# Varying an antibody against ribosomal protein S7

Our target is 30S ribosomal protein S7 from Eustigmatophyceae: MKNCKKKAQYLTRKFINHLMLDGKKQKAEKIFVESLNLIYEKEKKDCLTVFFRALENSKPLVEIRSIRRGGATYQVPIPIHENRSLSLAIKWLINAARKKGSFTAFNLSITLLKASKNQGDCIKKREAIHKVALKNRSFVHFRRF

We start from this antibody Fv, with each chain numbered sequentially: VH: QVQLQESGPGLVKPSETLSLTCTVSGFSNDNPSIHWVRQAPGKGLEWLGVIYHGTSTEYNTPFTSRLTISVDTSKNQFSLKLSSVTAADTAVYYCARQSLNAFSHWGQGTLVTVSS VL: EIVLTQSPDFQSVTPKEKVTITCRASQSVGLRLHWYQQKPDQSPKLLIKHAFFLESGIPSRFSGSGSGTDFTLTINSLEAEDAATYYCQQYKGESLTFGQGTKLEIK

Modelled complex:
């Protein structure tokens, strides 16, 4: 239980780094670890499984870039690299947790649990971007320029 | 560059444990998420489970009591063990690497026959 | 569990023709659906991600469409090498599921 952080060192570190404000790594780490403990107490499951599912469910497959052609601006879907996709998922999860009022371990735990079940604001943001990508799929050839 | 290769015995007796290894090469040190999928002869694909980044596992519901997925990170070898097998477990077994929610790279598959 | 039902199960097709394969989900998966191709005695190969994104190296004659519960894979000008079994796969649910497959053969 209390060793969840050690077994997911890379992803945990990356998440904590995005969570960090003004270089306060110890505060960010405390919030993250407590959020995982709250998940374990509620679900009686491996807290890392919930965390990894939240990340995977939140990763976008595409980005939208504004590209100028012939005096017009187009919203062009662009394939996304794994590292960038992971960074966006982390940022979106943290933003969703902060929008619940004060940023607490409890609010983060709820946000992660919802995302692990394909629910919540982070998932809605992902789906909205993919809908824009679908709408503009005919413009994909503009990205070569 | 990413390559996956399944290996293990082709024949397993009923009620015993099926044990397979997937060797993964050509990836960075980020411990990939590895899935196991099987295909009975003449049938479709069935997802068995996943090990996320070499640490935590998730199993398809029918297999939760019989399936164990693990890794030996020193050898980049992923293992599948399925206990109490029957003829219904006869299938080609694949390991696959997950990238952006999809199975981007697959092993060649290995046939396991469950027979006396 | 999210069940995927493909149609048709089997289709015999003429080269150069347009082929359409459908996949229907028992509940909405949004755009969380992939398409795979499997040639005889080979491993599955990823064709289309997230309902419509072509995987790198896949010929442009392949395309995907749909959302929610109804999805379509289209081959605009069939080639002999496209004879294979095609699978849809959803990734919204906690358990990943595949459709039963659609086998294409060349006349």
């Amino acid at each position: 239980m209390k060793n969840c952080k050690k077994k997911a060192q890379y992803l945990t570190r990356k998440f904590i780094n995005h969570l960090m404000l003004d270089g306060k790594k110890q505060k960010a780490e405390k919030i993250f670890v407590e959020s995982l403990n709250l998940i374990y107490e509620k679900e009686k499951k491996d807290c890392l499984t919930v965390f990894f599912r939240a990340l995977e469910n939140s990763k976008p497959l595409v980005e939208i870039r504004s590209i100028r052609r012939g005096g017009a601006t187009y919203q062009v879907p662009i394939p996304i690299h794994e590292n960038r996709s992971l960074s966006l998922a982390i940022k979106w999860l943290i933003n969703a947790a902060r929008k619940k009022g004060s940023f607490t371990a409890f609010n983060l735990s709820i946000t992660l649990l919802k995302a692990s079940k394909n629910q919540g604001d982070c998932i809605k943001k992902r789906e909205a971007i993919h809908k824009v990508a679908l709408k503009n799929r005919s413009f994909v050839h503009f990205r070569r320029f | 560059q990413v390559q996956l290769q399944e290996s293990g015995p082709g024949l397993v007796k009923p009620s015993e444990t099926l044990s397979l290894t997937c060797t993964v090469s050509g990836f960075s040190n980020d411990n990939p998420s590895i899935h196991w999928v099987r295909q009975a002869p003449g049938k479709g694909l069935e997802w068995l489970g996943v090990i996320y980044h070499g640490t935590s596992t998730e199993y398809n519901t029918p297999f939760t009591s019989r399936l164990t997925i693990s890794v030996d990170t020193s050898k980049n070898q992923f293992s599948l063990k399925l206990s109490s097998v029957t003829a219904a477990d006869t299938a080609v077994y694949y390991c696959a690497r997950q990238s952006l929610n999809a199975f981007s790279h697959w092993g060649q598959g290995t046939l396991v026959t469950v027979s006396s | 569990e999210i069940v995927l039902t493909q149609s048709p199960d089997f289709q015999s097709v003429t080269p150069k023709e347009k082929v359409t394969i459908t996949c229907r989900a028992s509940q909405s998966v949004g755009l969380r659906l992939h398409w795979y191709q499997q040639k005889p005695d080979q491993s599955p190969k990823l064709l289309i991600k997230h309902a419509f994104f072509l995987e790198s190296g896949i010929p442009s004659r392949f395309s995907g469409s749909g959302s929610g519960t109804d999805f379509t894979l289209t081959i605009n000008s069939l080639e002999a090498e496209d004879a294979a079994t095609y699978y849809c796969q959803q990734y919204k649910g906690e358990s990943l599921t595949f459709g039963q497959g659609t086998k294409l053969e060349i006349k």

Every structure and every effect of a change comes from computational prediction, and none from measurement.

## Candidate 1

Let's begin with isoleucine in place of heavy Thr57, a CDR-H2 residue that only grazes target Thr49. As a result of this change, predicted affinity decreases. No reliable pose emerges, so the contacts can't tell us why. The starting design remains our template, the best so far.

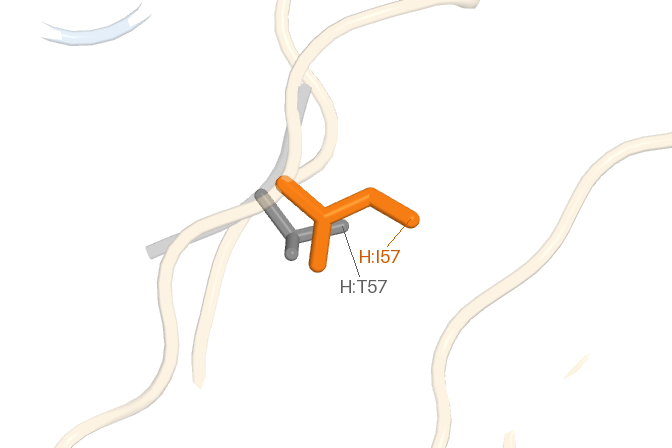
Isoleucine in place of heavy Thr57, old side chain gray and new orange, with no target residue (otherwise blue) near enough to draw. Here and below, any dashes link polar atoms that lie close in one sampled model; the description keeps to bonds found in a majority of the models.

## Candidate 2

Next we have histidine in place of heavy Ser56 and tyrosine in place of light Arg32. The serine, in CDR-H2, hydrogen-bonds to target Thr49. The arginine, in CDR-L1, hydrogen-bonds to target Asn118 and pairs with Glu127, but lies near the like-charged Arg126.

As a result, much of the predicted affinity is lost, and we keep the template. The pose is uncertain. Broken polar contacts may be responsible, but we can't divide the blame.

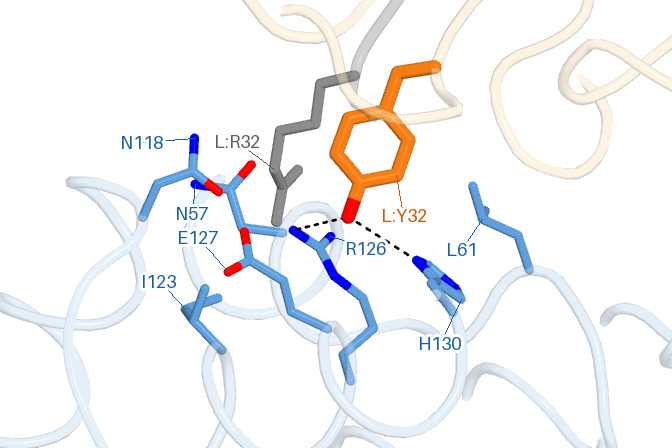
Tyrosine in place of light Arg32, near target Asn118, Arg126 and Glu127.

## Candidate 3

Now take tryptophan in place of light Lys92, in CDR-L3, whose backbone hydrogen-bonds to target Asn118. When introduced into this binder, it has essentially no effect on modelled binding, so the template stands.

The ring lies against target Asn118 and Glu127. Meanwhile, light His50 lets go of target His130, and heavy Asn101 loses a hydrogen bond to target Glu56. Gains and losses may cancel.

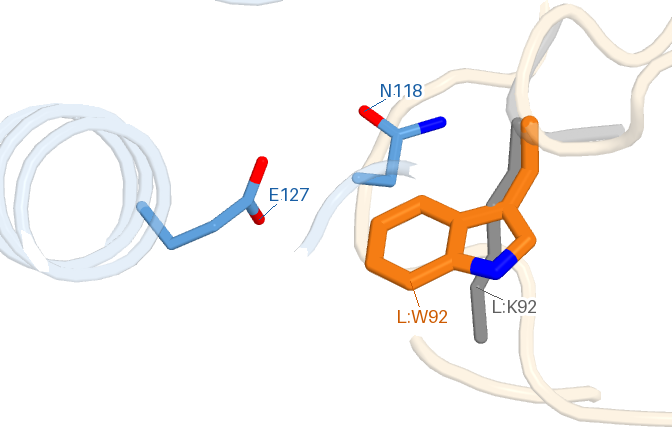
Tryptophan in place of light Lys92, with target Asn118 and Glu127.

## Candidate 4

In CDR-H3, consider phenylalanine in place of both heavy Ser99 and heavy Leu100. The serine hydrogen-bonds to target Glu82. So does the leucine's backbone, while its side chain rests on target Leu61 and Glu82.

The predicted outcome is no real change in binding, and neither is carried forward. Heavy Phe99 meets target Glu82, and heavy Phe100 covers target Lys59, Leu61, Glu82 and Ser85. That extra packing perhaps just offsets the lost hydrogen bonds, including one from heavy Gln98 to target Glu56.

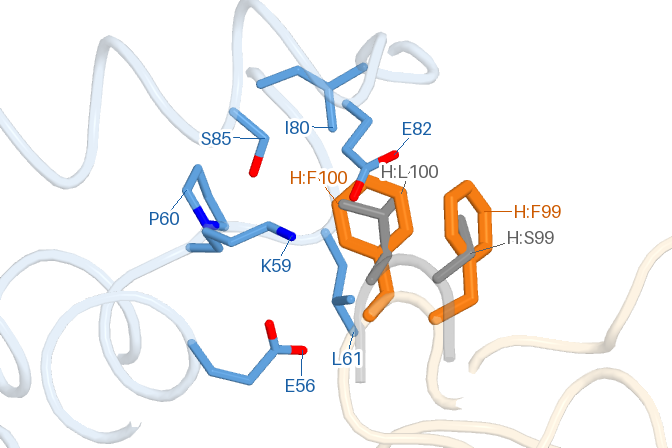
Phenylalanines in place of heavy Ser99 and Leu100, near target Lys59, Leu61, Glu82 and Ser85.

## Candidate 5

What about arginine in place of heavy Ser56, with tyrosine in place of light Gly93? The serine bonds to target Thr49, and the glycine, in CDR-L3, brushes target Arg53.

Introduced together, they give a severely compromised computed affinity, and the template stays. No convincing pose is found. Both side chains grow considerably, so crowding at either site is plausible.

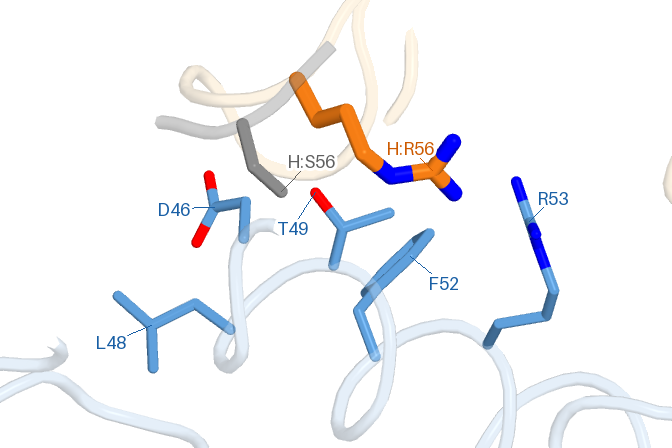
Arginine in place of heavy Ser56, near target Asp46, Thr49 and Arg53.

## Candidate 6

Here we have tryptophan in place of both light Tyr91 and light Lys92. The tyrosine hydrogen-bonds to target Arg126, and the lysine's backbone to target Asn118. In the presence of the two tryptophans, predicted binding appears enhanced, and this becomes our template.

The antibody shifts. Light Trp92 settles against target Asn118, Arg126 and Glu127, while light Trp91 finds no lasting partner. Heavy Ser56 adds hydrogen bonds to target Asp46 and the Thr49 backbone, though heavy Asn101 releases target Glu56. Since Trp92 alone makes little difference, Trp91 probably matters, perhaps by reshaping the loop with its neighbor.

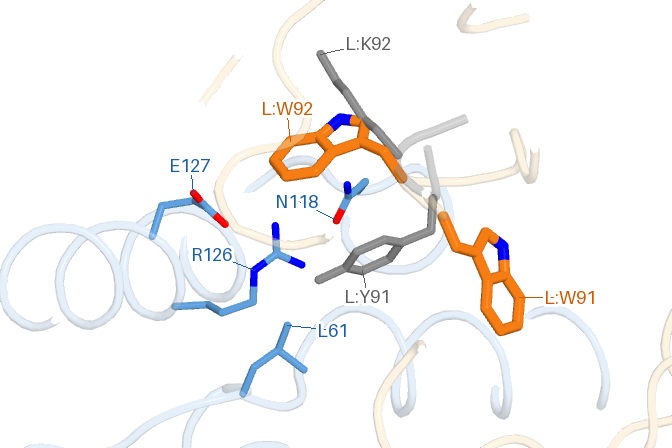
Tryptophans in place of light Tyr91 and Lys92, near target Asn118, Arg126 and Glu127.

## Candidate 7

Back in CDR-H2, we have tyrosine in place of heavy Glu58, which touches target Thr49 and forms a salt bridge with Arg53. As a result of this change, expected affinity holds, and we keep the glutamate.

The ring leans on both target residues. Target Arg53 also loses a salt bridge to light Glu94 but gains a bond to the light Gly93 backbone. Other contacts can apparently stand in for charge pairing here.

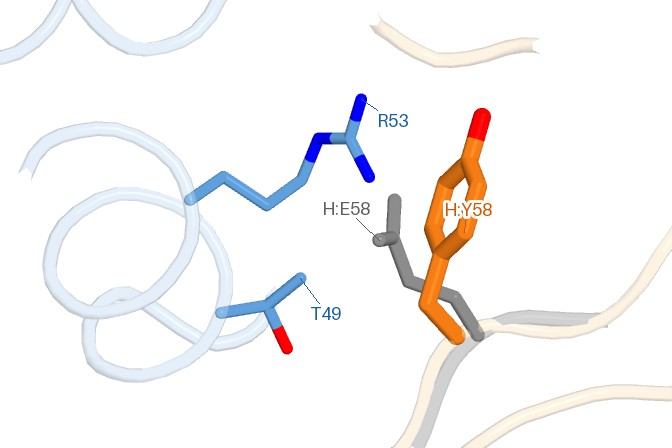
Tyrosine in place of heavy Glu58, with target Thr49 and Arg53.

## Candidate 8

This candidate has histidine in place of heavy Tyr52 and serine in place of heavy Thr55. The tyrosine presses against target Phe52, and the threonine skims target Ala8 and Phe52. With these changes, predicted affinity toward the target falls, so the template stands.

The histidine still meets target Phe52 and the serine stays peripheral, but heavy Ser56 loses its bond to target Asp46. The smaller side chains may support the loop less well, though neither is tested alone.

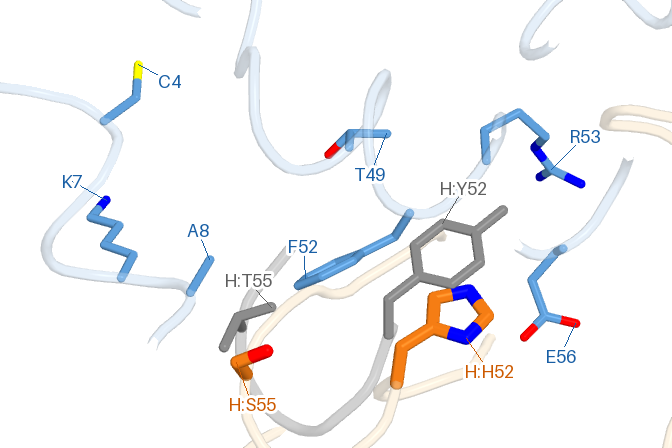
Histidine in place of heavy Tyr52 and serine in place of heavy Thr55, near target Lys7, Ala8 and Phe52.

## Candidate 9

Now comes methionine in place of heavy Ser56. In this template, the serine nestles against target Thr49 and hydrogen-bonds to it and to Asp46. When introduced into this binder, methionine greatly impairs modelled binding, and we retain the serine.

There is no dependable pose to inspect. Methionine is longer and has no hydroxyl, so it likely can't satisfy this polar spot.

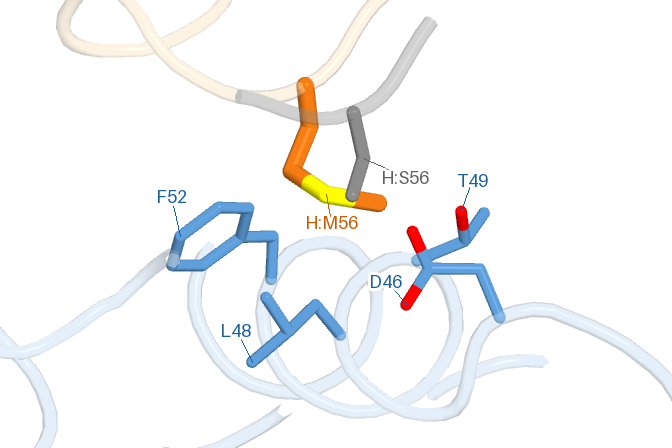
Methionine in place of heavy Ser56, near target Asp46, Thr49 and Phe52.

## Candidate 10

And tyrosine in place of heavy Ser56, with the same bonds to target Asp46 and Thr49 in play? The predicted outcome is a loss of binding, and serine stays.

The ring lies on target Thr49 and Phe52, but the serine's hydrogen bonds vanish, and heavy His53 loses contact with target Phe52. Aromatic packing seems to compensate only partly, which may explain why tyrosine costs less than methionine.

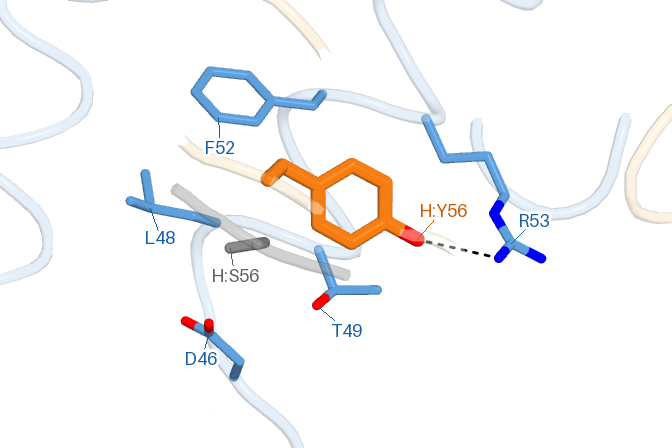
Tyrosine in place of heavy Ser56, near target Asp46, Thr49 and Phe52.

## Candidate 11

Let's turn to tyrosine in place of heavy Phe27 and serine in place of light Arg32. The phenylalanine, in CDR-H1, makes no consistent target contact. The arginine now bonds to the backbone of target Asn57 and lies against target Arg126.

Introduced together, they give an improved computed affinity, and both enter the template. The pose shifts, and light Ser32 hydrogen-bonds to target Arg126, while heavy Asn101 picks up target Asn57. Replacing a repulsion between positive charges with a hydrogen bond is the likely benefit. Heavy Tyr27 stays off the interface, but we can't exclude an indirect contribution.

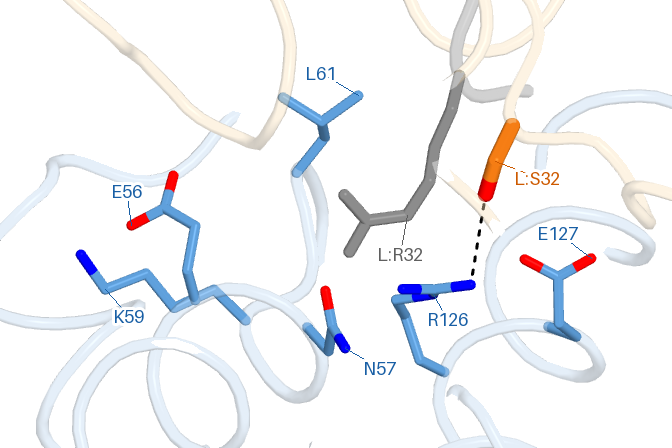
Serine in place of light Arg32, near target Asn57, Arg126 and Glu127.

## Candidate 12

Here is phenylalanine in place of heavy Leu100, which now rests on target Lys59 and Leu61 and bonds through its backbone to Glu56. In the presence of phenylalanine, predicted binding appears enhanced, and we carry it forward.

Those contacts survive, and the ring also reaches target Glu82 and Ser85. Heavy Glu58 recovers its salt bridge to target Arg53, lost in the previous step. The broad, flat side chain probably fills this patch more completely. In candidate 4, heavy Phe99 or the different template may mask that benefit.

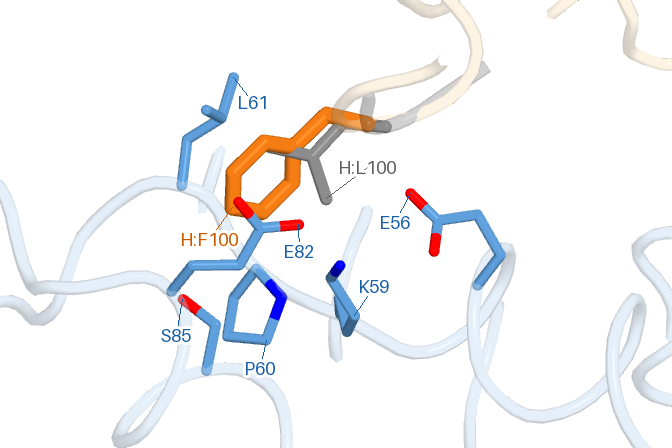
Phenylalanine in place of heavy Leu100, near target Lys59, Leu61, Glu82 and Ser85.

## Candidate 13

Next is arginine in place of heavy Thr55, with isoleucine in place of heavy Phe100. The threonine lightly brushes target Lys5, Lys7, Ala8 and Phe52, and the phenylalanine spans the patch we just described. As a result of this pair, predicted affinity decreases sharply, and the template stands.

The antibody moves, and the arginine finds no stable partner. The isoleucine makes backbone bonds to target Lys59 and Glu82 but covers only Leu61 and Glu82. Reduced coverage is a plausible cause, though the arginine may share the blame.

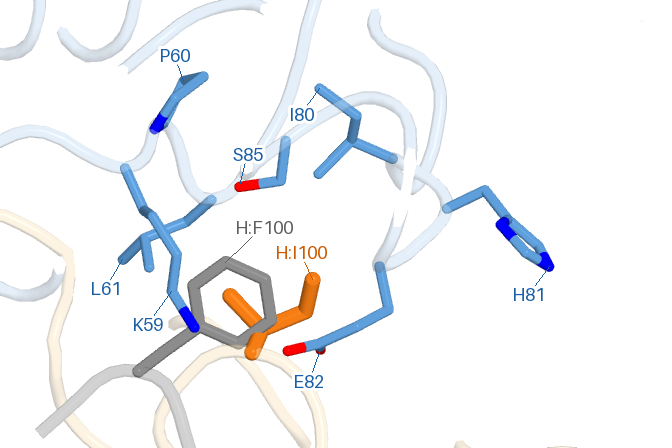
Isoleucine in place of heavy Phe100, near target Lys59, Leu61, Glu82 and Ser85.

## Candidate 14

Consider tyrosine in place of heavy Asn101 and histidine in place of light Trp92. The asparagine hydrogen-bonds to target Asn57. The tryptophan covers target Asn118, Ile123 and Glu127, with a backbone bond to Asn118.

As a result, a great deal of predicted affinity is lost, and neither change is kept. The pose is unresolved. Tyrosine may crowd a polar site, histidine may cover too little surface, or both.

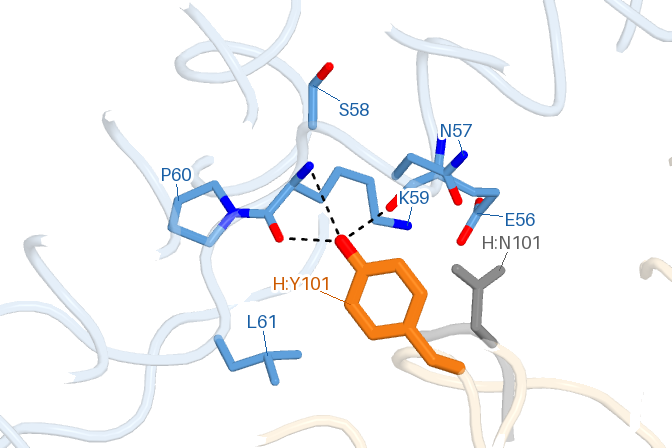
Tyrosine in place of heavy Asn101, near target Glu56, Asn57 and Lys59.

## What this target wants

Candidate 12 is our best, with predicted binding far better than the start. It carries heavy Tyr27 and Phe100, and light Ser32, Trp91 and Trp92: VH: QVQLQESGPGLVKPSETLSLTCTVSGYSNDNPSIHWVRQAPGKGLEWLGVIYHGTSTEYNTPFTSRLTISVDTSKNQFSLKLSSVTAADTAVYYCARQSFNAFSHWGQGTLVTVSS VL: EIVLTQSPDFQSVTPKEKVTITCRASQSVGLSLHWYQQKPDQSPKLLIKHAFFLESGIPSRFSGSGSGTDFTLTINSLEAEDAATYYCQQWWGESLTFGQGTKLEIK

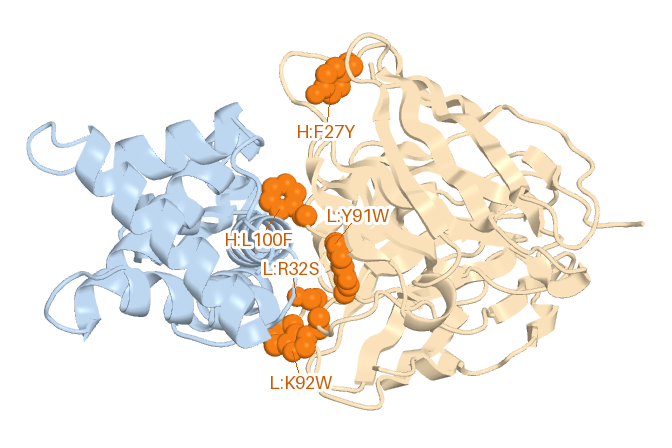
The final complex, target pale blue and binder pale orange, with side chains that differ from the start as orange spheres.

On the heavy chain, the predictions favor phenylalanine at 100, over target Leu61 and its neighbors, and serine at 56, bonded to target Thr49. Single changes support both. Heavy Tyr52 and His53 meet target Phe52, heavy Asn101 bonds to target Asn57, and heavy 58 accepts glutamate or tyrosine.

On the light chain, they favor tryptophans at 91 and 92, which end up against target Arg53 and the Asn118, Ile123 and Glu127 patch respectively, and a small polar residue at 32, facing target Arg126. These preferences rest on paired changes. Light His50, Phe52 and Phe53 cover the surface around target Leu61, His130 and Leu134, though no candidate tests them.

The predictions argue against enlarging heavy Ser56. More tentatively, they disfavor a positive charge at light 32, bulk at heavy 101, and smaller side chains at heavy 52, heavy 100 or light 92.